Biochemist: The target is the Por secretion system C-terminal sorting domain-containing protein from Chishiuella changwenlii: MKHVILFLSFFILTLGTASAQSRFDQDKAPISLYPNPASVSFTVKFESPSKINTVAVYSIIGNEVMSKKYEGNSKLNFNIQSLKKGKYIVRVFNNDGSTETLSLIKN

The starting design is a 93-residue minibinder: TDEETEDLLEEMAETAEDLIEDVPDDDDDDDDLEDDTRALKKYIKAFRKSDSDDLRDEFRRYIRANNESYSDDDVDAYVNKVVKLVKKKKSSQ

Predicted structure:
């Protein structure tokens, strides 16, 4: 029998996610990522789309697993059915060379 | 190292720290986990048991193989930080 560590890890690891609210303060961020955790797909929504160049998804050690170039839409959708479960890093590359980093949990 | 690479390495290190805190010593190998997460868990558990130049070299080769554009200094910095975090927990028994 596998240890029930998956169960305990989920419950014990609510550190920093004191989720009193279903939503936290998203209005001040130019970029939103949802749903998170995600199973089939996730969406990155942009408040300032003219600044964005590329959105990329990386493994926990920085191996790029997918990317999409921004095409002027207010949001991008990523199909992640092929990804194994785990924590991933999502990076948004802006046209001015700056980046923003978000975490993604794939169930 | 450019600014984009430095930001990614910082996030990688922060994510590794969370994993080190959350992985029990008796954690089972889970084939459903993403490959790099699964490998990183194995290295964390291995460094808890011992720290050797051979194990560090193996870990460096793994990181390098998946991040060929990173400098040797960037890879070394990441590896050293992971090992330091693991050893920080070693003092209990």
């Amino acid at each position: 029998m596998k240890h029930v560590i998956l169960f305990l890890s989920f419950f014990i690891l609510t550190l920093g996610t004191a989720s009193a609210q279903s939503r936290f303060d998203q209005d001040k961020a130019p970029i939103s990522l949802y749903p998170n955790p995600a199973s089939v797909s996730f969406t990155v929504k942009f408040e300032s789309p003219s600044k964005i160049n590329t959105v990329a998804v990386y493994s926990i050690i920085g191996n790029e697993v997918m990317s999409k170039k921004y095409e002027g839409n207010s949001k991008l959708n990523f199909n992640i059915q092929s990804l194994k479960k785990g924590k991933y890093i999502v990076r948004v590359f802006n046209n001015d060379g700056s980046t923003e980093t978000l975490s993604l949990i794939k169930n | 190292t450019d600014e984009e690479t430095e930001d990614l390495l910082e996030e990688m290190a922060e994510t590794a720290e969370d994993l080190i805190e959350d992985v029990p010593d008796d954690d089972d190998d889970d084939d459903d986990l993403e490959d790099d997460t699964r490998a990183l868990k194995k290295y964390i558990k291995a460094f808890r048991k011992s720290d050797s130049d051979d194990l560090r070299d193996e870990f460096r080769r793994y990181i390098r193989a998946n991040n060929e554009s990173y400098s040797d200094d960037d890879v070394d910095a990441y590896v050293n930080k992971v090992v330091k975090l693991v050893k920080k927990k070693k003092s209990s028994q």

How does it sit?

Structural biologist: Its first helix crosses the target's strands, an acidic loop follows target Lys85, and helices 2 and 3 gather around target Ile60 and Ile61. Every structure and outcome here is a computed prediction, not a measurement.

Biochemist: Round one is Leu19→Phe + Asp26→Pro + Asp30→Glu + Glu34→Gln. Binder Leu19 grazes target Ile60, Asp26 has no stable partner, and Asp30 and Glu34 engage target Lys85. Is predicted binding tighter?

Structural biologist: No, less tight. Glu30 and Gln34 preserve the target Lys85 interactions, so the contacts don't explain the loss.

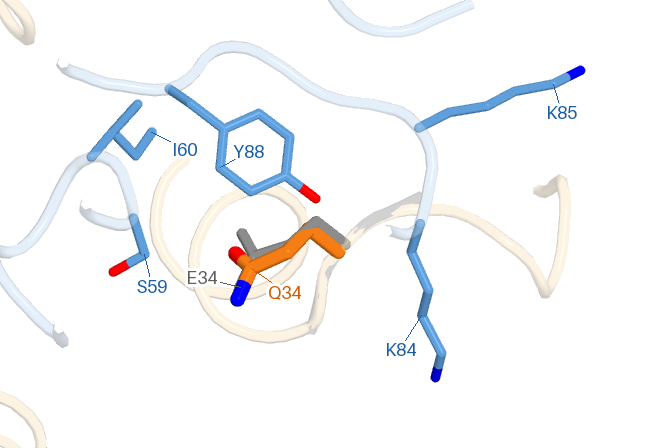
Glu34→Gln near target Lys84, Lys85 and Tyr88, with the old side chain gray, the new orange and target residues blue. Each close-up shows one of several predicted models, with close polar atoms joined by dashes; the discussion ignores those that don't recur across predictions.

Biochemist: Next is Leu33→Trp + Asp36→Leu. Leu33 rests against target Lys85, while Asp36 hydrogen-bonds to target Ser59. Is modelled binding more or less avid?

Structural biologist: Far less avid, with no reliable placement of the binder. Added bulk or the lost hydrogen-bonding group could be responsible.

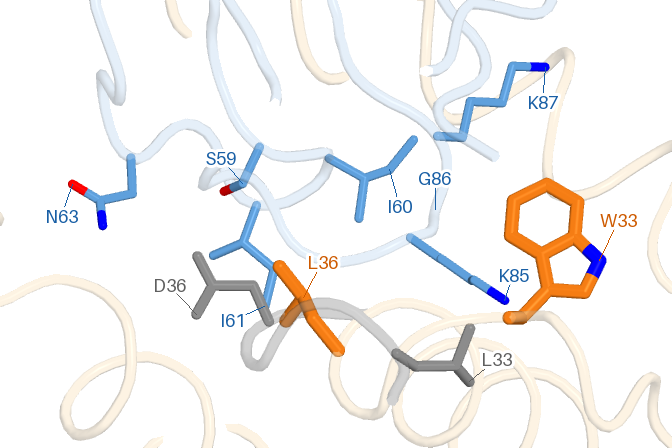
Leu33→Trp + Asp36→Leu near target Ser59, Ile61 and Lys85.

Biochemist: Glu34 pairs backbones with target Lys85 and touches target Tyr88. What's the predicted outcome of Glu34→Asp?

Structural biologist: No meaningful shift. Asp34 adds a hydrogen bond to Tyr88, perhaps offset by packing lost at binder Glu4 and Leu8.

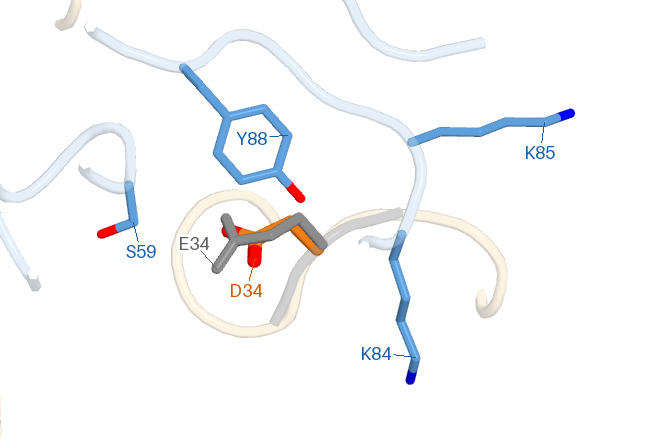
Glu34→Asp near target Lys85 and Tyr88, with the old binder overlaid on the new pose.

Biochemist: Which way does computed affinity move with Asp36→Glu, at the hydrogen bond to target Ser59?

Structural biologist: Downward. Glu36 bonds to target Ser59 and Asn63, but binder Asp18 and Asp30 lose their salt bridges. The longer side chain may nudge the binder out of register.

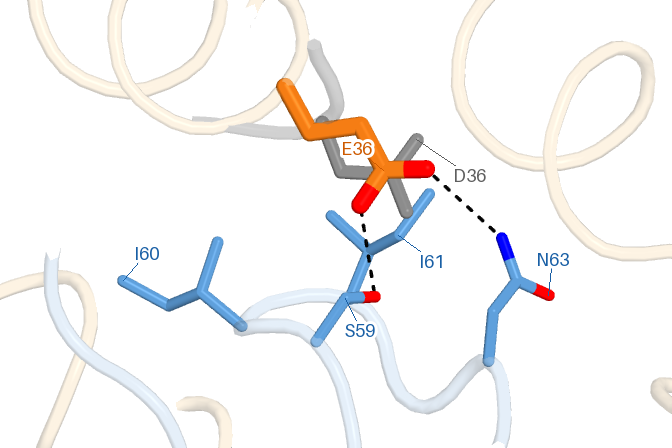
Asp36→Glu near target Ser59, Ile61 and Asn63.

Biochemist: Thr15 lies against target Ile60 and Lys87. What does Thr15→Leu do to predicted affinity?

Structural biologist: Raises it, and this variant replaces the start as the incumbent. Leu15 keeps both contacts and reaches target Ile89. A larger nonpolar side chain probably fits better between the isoleucines.

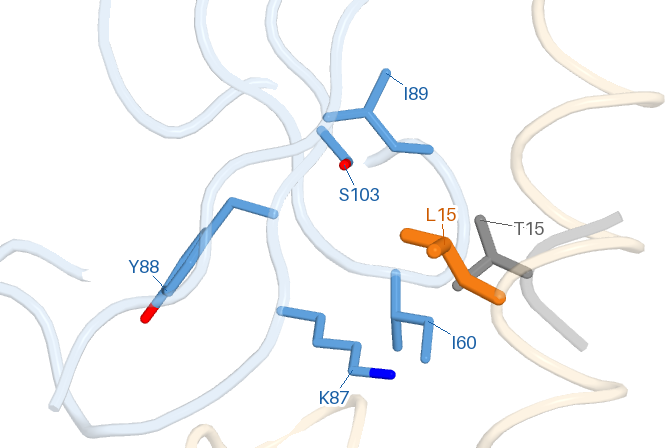
Thr15→Leu among target Ile60, Lys87 and Ile89.

Biochemist: Asp7 only brushes target Thr99. Is the Asp7→Glu variant expected to bind more tightly than the incumbent?

Structural biologist: No, about as tightly, so it isn't kept. Glu7 gains a salt bridge to target Arg91 and a hydrogen bond to Thr99, which may only repay the cost of shedding water.

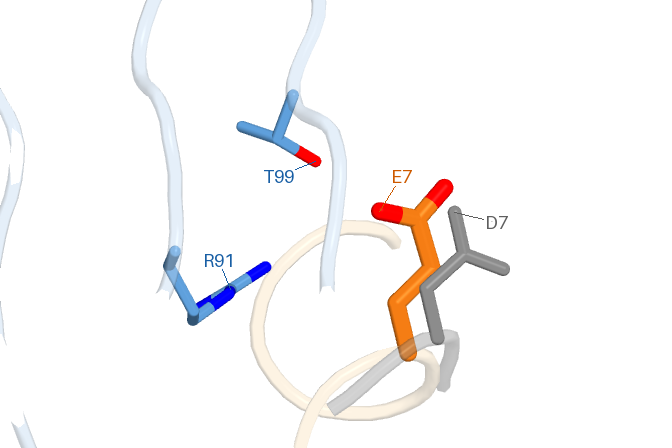
Asp7→Glu near target Arg91 and Thr99, with the old binder overlaid on the new pose.

Biochemist: Now Glu4→Gln + Asp18→Glu + Asp22→Glu + Glu34→Asp. Glu4 contacts target Arg91 and Thr99, Asp18 target Lys87, and Glu34 target Lys85 and Tyr88; Asp22 has no lasting partner. Is modelled binding more or less avid?

Structural biologist: More avid, and all four carry forward. Gln4 adds a hydrogen bond to target Gly97's backbone, Glu18 and Glu22 both form salt bridges with Lys87, and Asp34 bonds to Tyr88. Longer acids may reach the lysine more easily, but no substitution can be singled out.

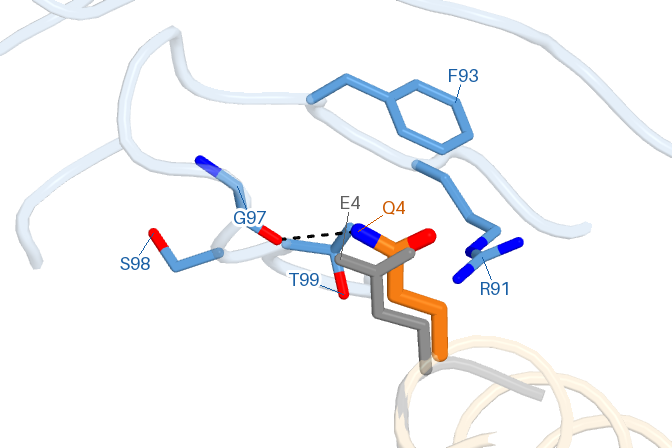
Glu4→Gln near target Arg91, Gly97 and Thr99.

Biochemist: Glu11 leans on target Ile89 and Thr101. What's the predicted outcome of Glu11→Ala?

Structural biologist: No meaningful shift, so Glu11 stays. Ala11 touches target Ile89 and Phe24, and the carboxylate seems dispensable.

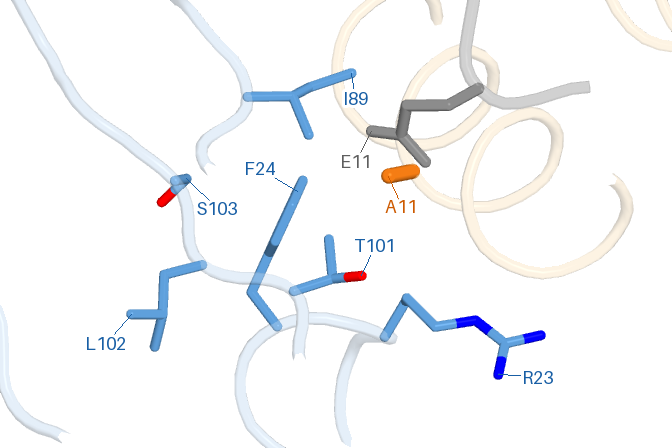
Glu11→Ala near target Phe24, Ile89 and Thr101.

Biochemist: Thr37 skims target Ile60, Gly86 and Lys87. Which way does computed affinity move with Thr37→Glu?

Structural biologist: Upward, giving a new incumbent. Glu37 lies along Ile60 and Lys87 and hydrogen-bonds to the lysine's backbone, though binder Leu15 loses touch with that lysine. The extra reach likely makes a marginal contact useful.

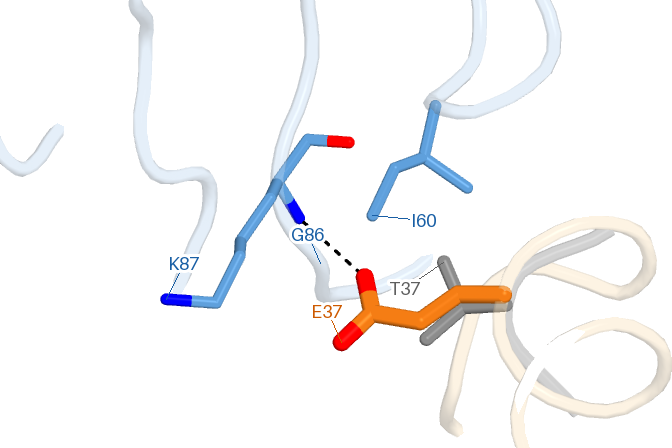
Thr37→Glu near target Ile60, Gly86 and Lys87.

Biochemist: Asp54, in helix 3, makes no persistent target contact. What does Asp54→Ala do to predicted affinity?

Structural biologist: Nothing meaningful, presumably because alanine makes none either. The incumbent stands.

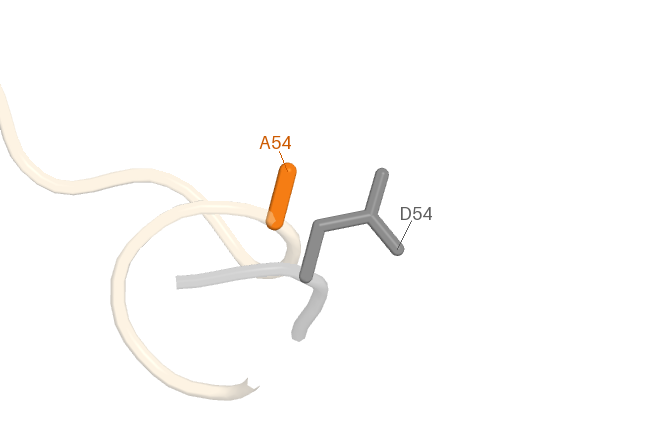
Asp54→Ala, with no target residue close enough to draw.

Biochemist: Asp7→Glu + Asp26→Glu changes the residue brushing target Thr99 and an unengaged loop position. Is predicted binding tighter?

Structural biologist: No, about as tight, and neither is kept. Glu7 again engages target Arg91 and Thr99 without evident benefit, while Glu26 stays unengaged.

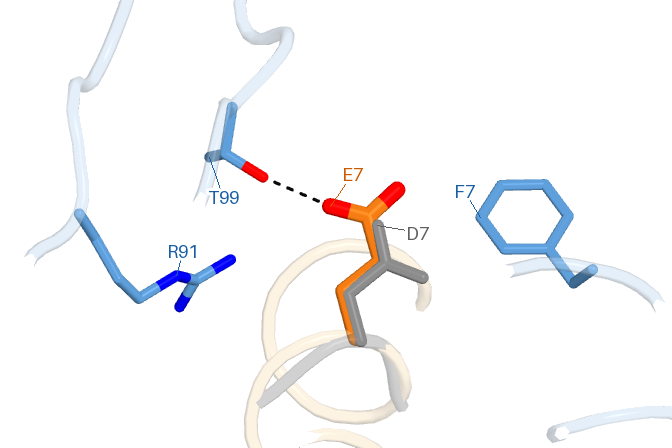
Asp7→Glu near target Arg91 and Thr99, with the old binder overlaid on the new pose.

Biochemist: Consider Leu8→Glu + Glu11→Phe + Asp32→Gly + Glu37→Asp. Leu8 sits on target Tyr58, Ile89 and Arg91, Glu11 on target Ile89 and Thr101, Asp32 on target Lys85, and Glu37 on target Ile60 and Lys87. Is modelled binding more or less avid?

Structural biologist: Less avid. Glu8 pairs with Arg91 but leaves Tyr58 and Ile89, and Phe11 trades Ile89 for target Leu102 and Ser103. Gly32 and Asp37 keep their bonds to the target backbone. Putting charge on a hydrophobic patch is a plausible cause, though not isolated.

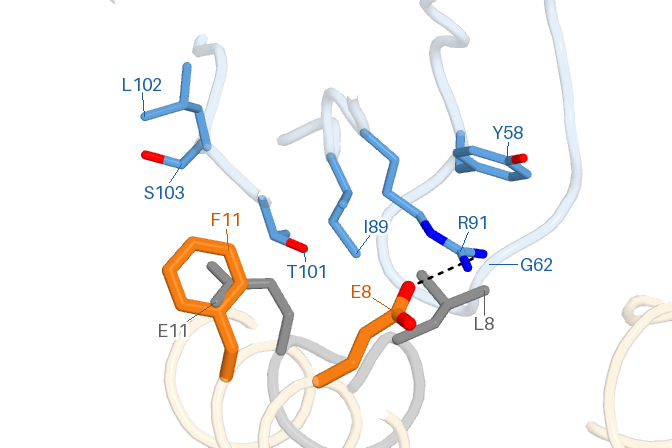
Leu8→Glu + Glu11→Phe near target Tyr58, Ile89, Arg91 and Thr101.

Biochemist: Thr1 has no regular partner, and Asp7 still brushes target Thr99. What's the predicted outcome of Thr1→Ser + Asp7→Glu?

Structural biologist: An improvement, and both join the incumbent. Glu7 hydrogen-bonds to Thr99, while Ser1 remains free. Since Glu7 brings no gain in two earlier rounds, the contacts leave this unexplained.

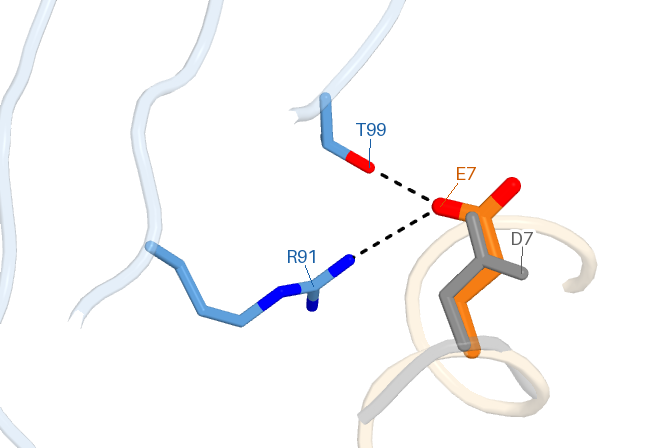
Asp7→Glu near target Arg91 and Thr99.

Biochemist: Now Glu22→Trp + Asp31→Phe + Leu33→Trp + Asp34→Trp. Glu22 pairs with target Lys87, Asp31 grazes target Lys84, and Leu33 and Asp34 contact target Lys85. Which way does computed affinity move?

Structural biologist: Sharply downward, and no trustworthy pose emerges. Four aromatics probably crowd this region while removing acids that complement the lysines.

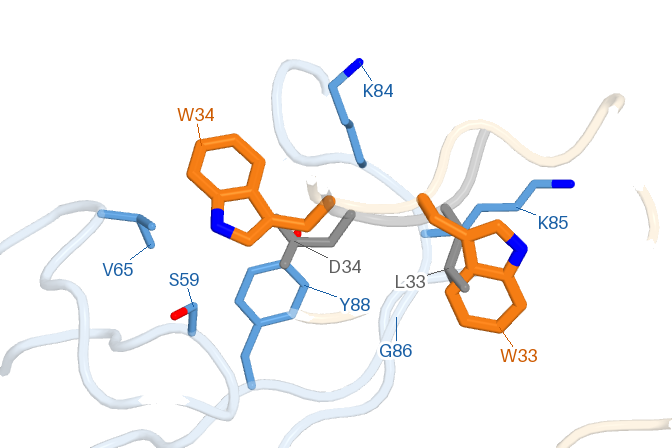
Leu33→Trp + Asp34→Trp near target Lys84, Lys85 and Tyr88.

Biochemist: Asp32 and Leu33 contact target Lys85, Glu37 bonds to target Lys87, and Tyr70 skims target Ile61 and Gly62. What does Asp32→Gln + Leu33→Tyr + Glu37→Ala + Tyr70→Lys do to predicted affinity?

Structural biologist: Lowers it greatly. Gln32 and Tyr33 still meet Lys85 and Lys70 skims Gly62, but Ala37 loses Lys87. That loss may contribute, as may a less negative binder facing lysines.

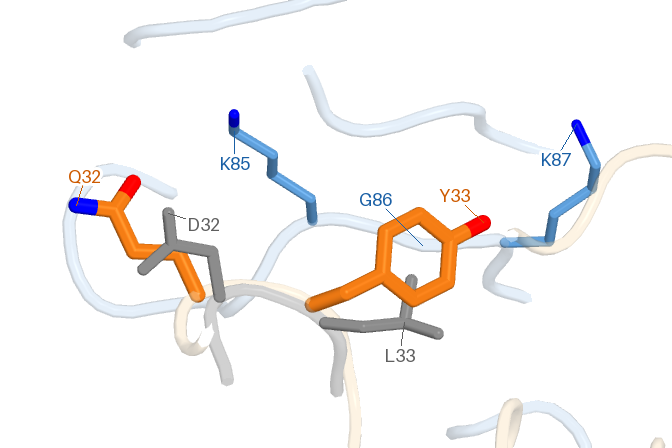
Asp32→Gln + Leu33→Tyr near target Lys85, Gly86 and Lys87.

Biochemist: Asp28 has no settled contact, and Tyr78, in helix 4, grazes target Ile60 and Ile61. Is Asp28→Glu + Tyr78→Phe expected to tighten binding?

Structural biologist: No, it's about as tight, so the incumbent stays. Glu28 remains free and Phe78 just reaches Ile61, both apparently too peripheral to matter.

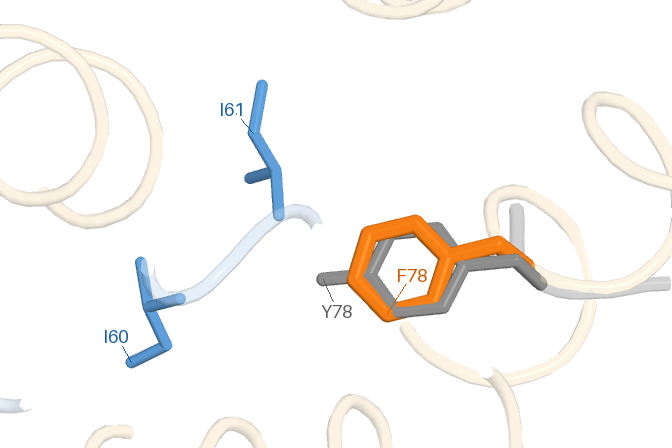
Tyr78→Phe near target Ile60 and Ile61.

Biochemist: In helix 3, Leu55 lacks a target partner, while Asn66 touches target Ile61 and Asn63. Is modelled binding more or less avid with Leu55→Gly + Asn66→Lys?

Structural biologist: About equally avid, and neither is adopted. Gly55 stays unengaged and Lys66 keeps both contacts, suggesting they don't require an amide.

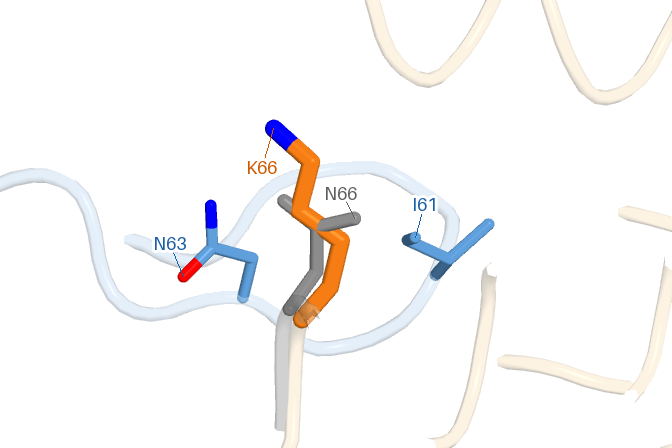
Asn66→Lys near target Ile61 and Asn63, with the old binder overlaid on the new pose.

Biochemist: Which design is best overall?

Structural biologist: The one carrying Thr1→Ser + Glu4→Gln + Asp7→Glu + Thr15→Leu + Asp18→Glu + Asp22→Glu + Glu34→Asp + Thr37→Glu. Its interface is confidently modelled, and its predicted binding is far better than the start's: SDEQTEELLEEMAELAEELIEEVPDDDDDDDDLDDDERALKKYIKAFRKSDSDDLRDEFRRYIRANNESYSDDDVDAYVNKVVKLVKKKKSSQ

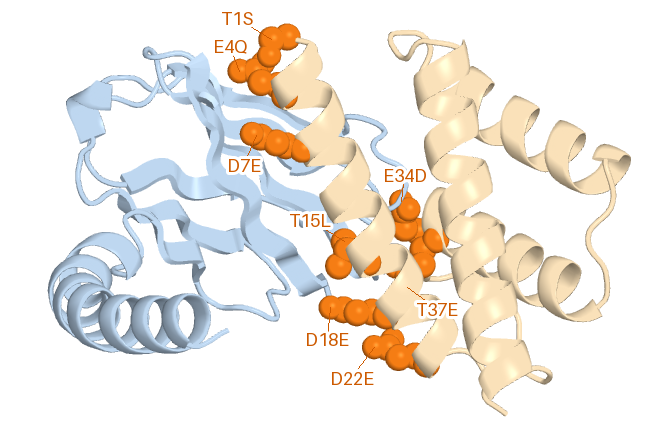
The final complex, target pale blue and binder pale orange, with side chains that differ from the start as orange spheres.

Biochemist: So what does this target want?

Structural biologist: The predictions favor nonpolar packing bordered by acids. Binder Leu8, Met12 and Leu15 cover target Tyr58, Ile60, Ile61 and Ile89, while binder Leu40, Tyr62 and Ile63 surround target Ile61. Binder Glu18 and Glu22 pair with target Lys87, Asp30 with target Lys85, and Asp35 with target Lys84. Binder positions 32 and 34 hold the backbone of target Lys85.

The clearest individual gains are leucine at binder position 15 and glutamate at 37, while 36 prefers the shorter aspartate to glutamate. Extra polar contacts alone don't guarantee a gain. The predictions also argue against charge at 8, large aromatics around 33 and stripping acids near the lysines, although those warnings all come from combined substitutions.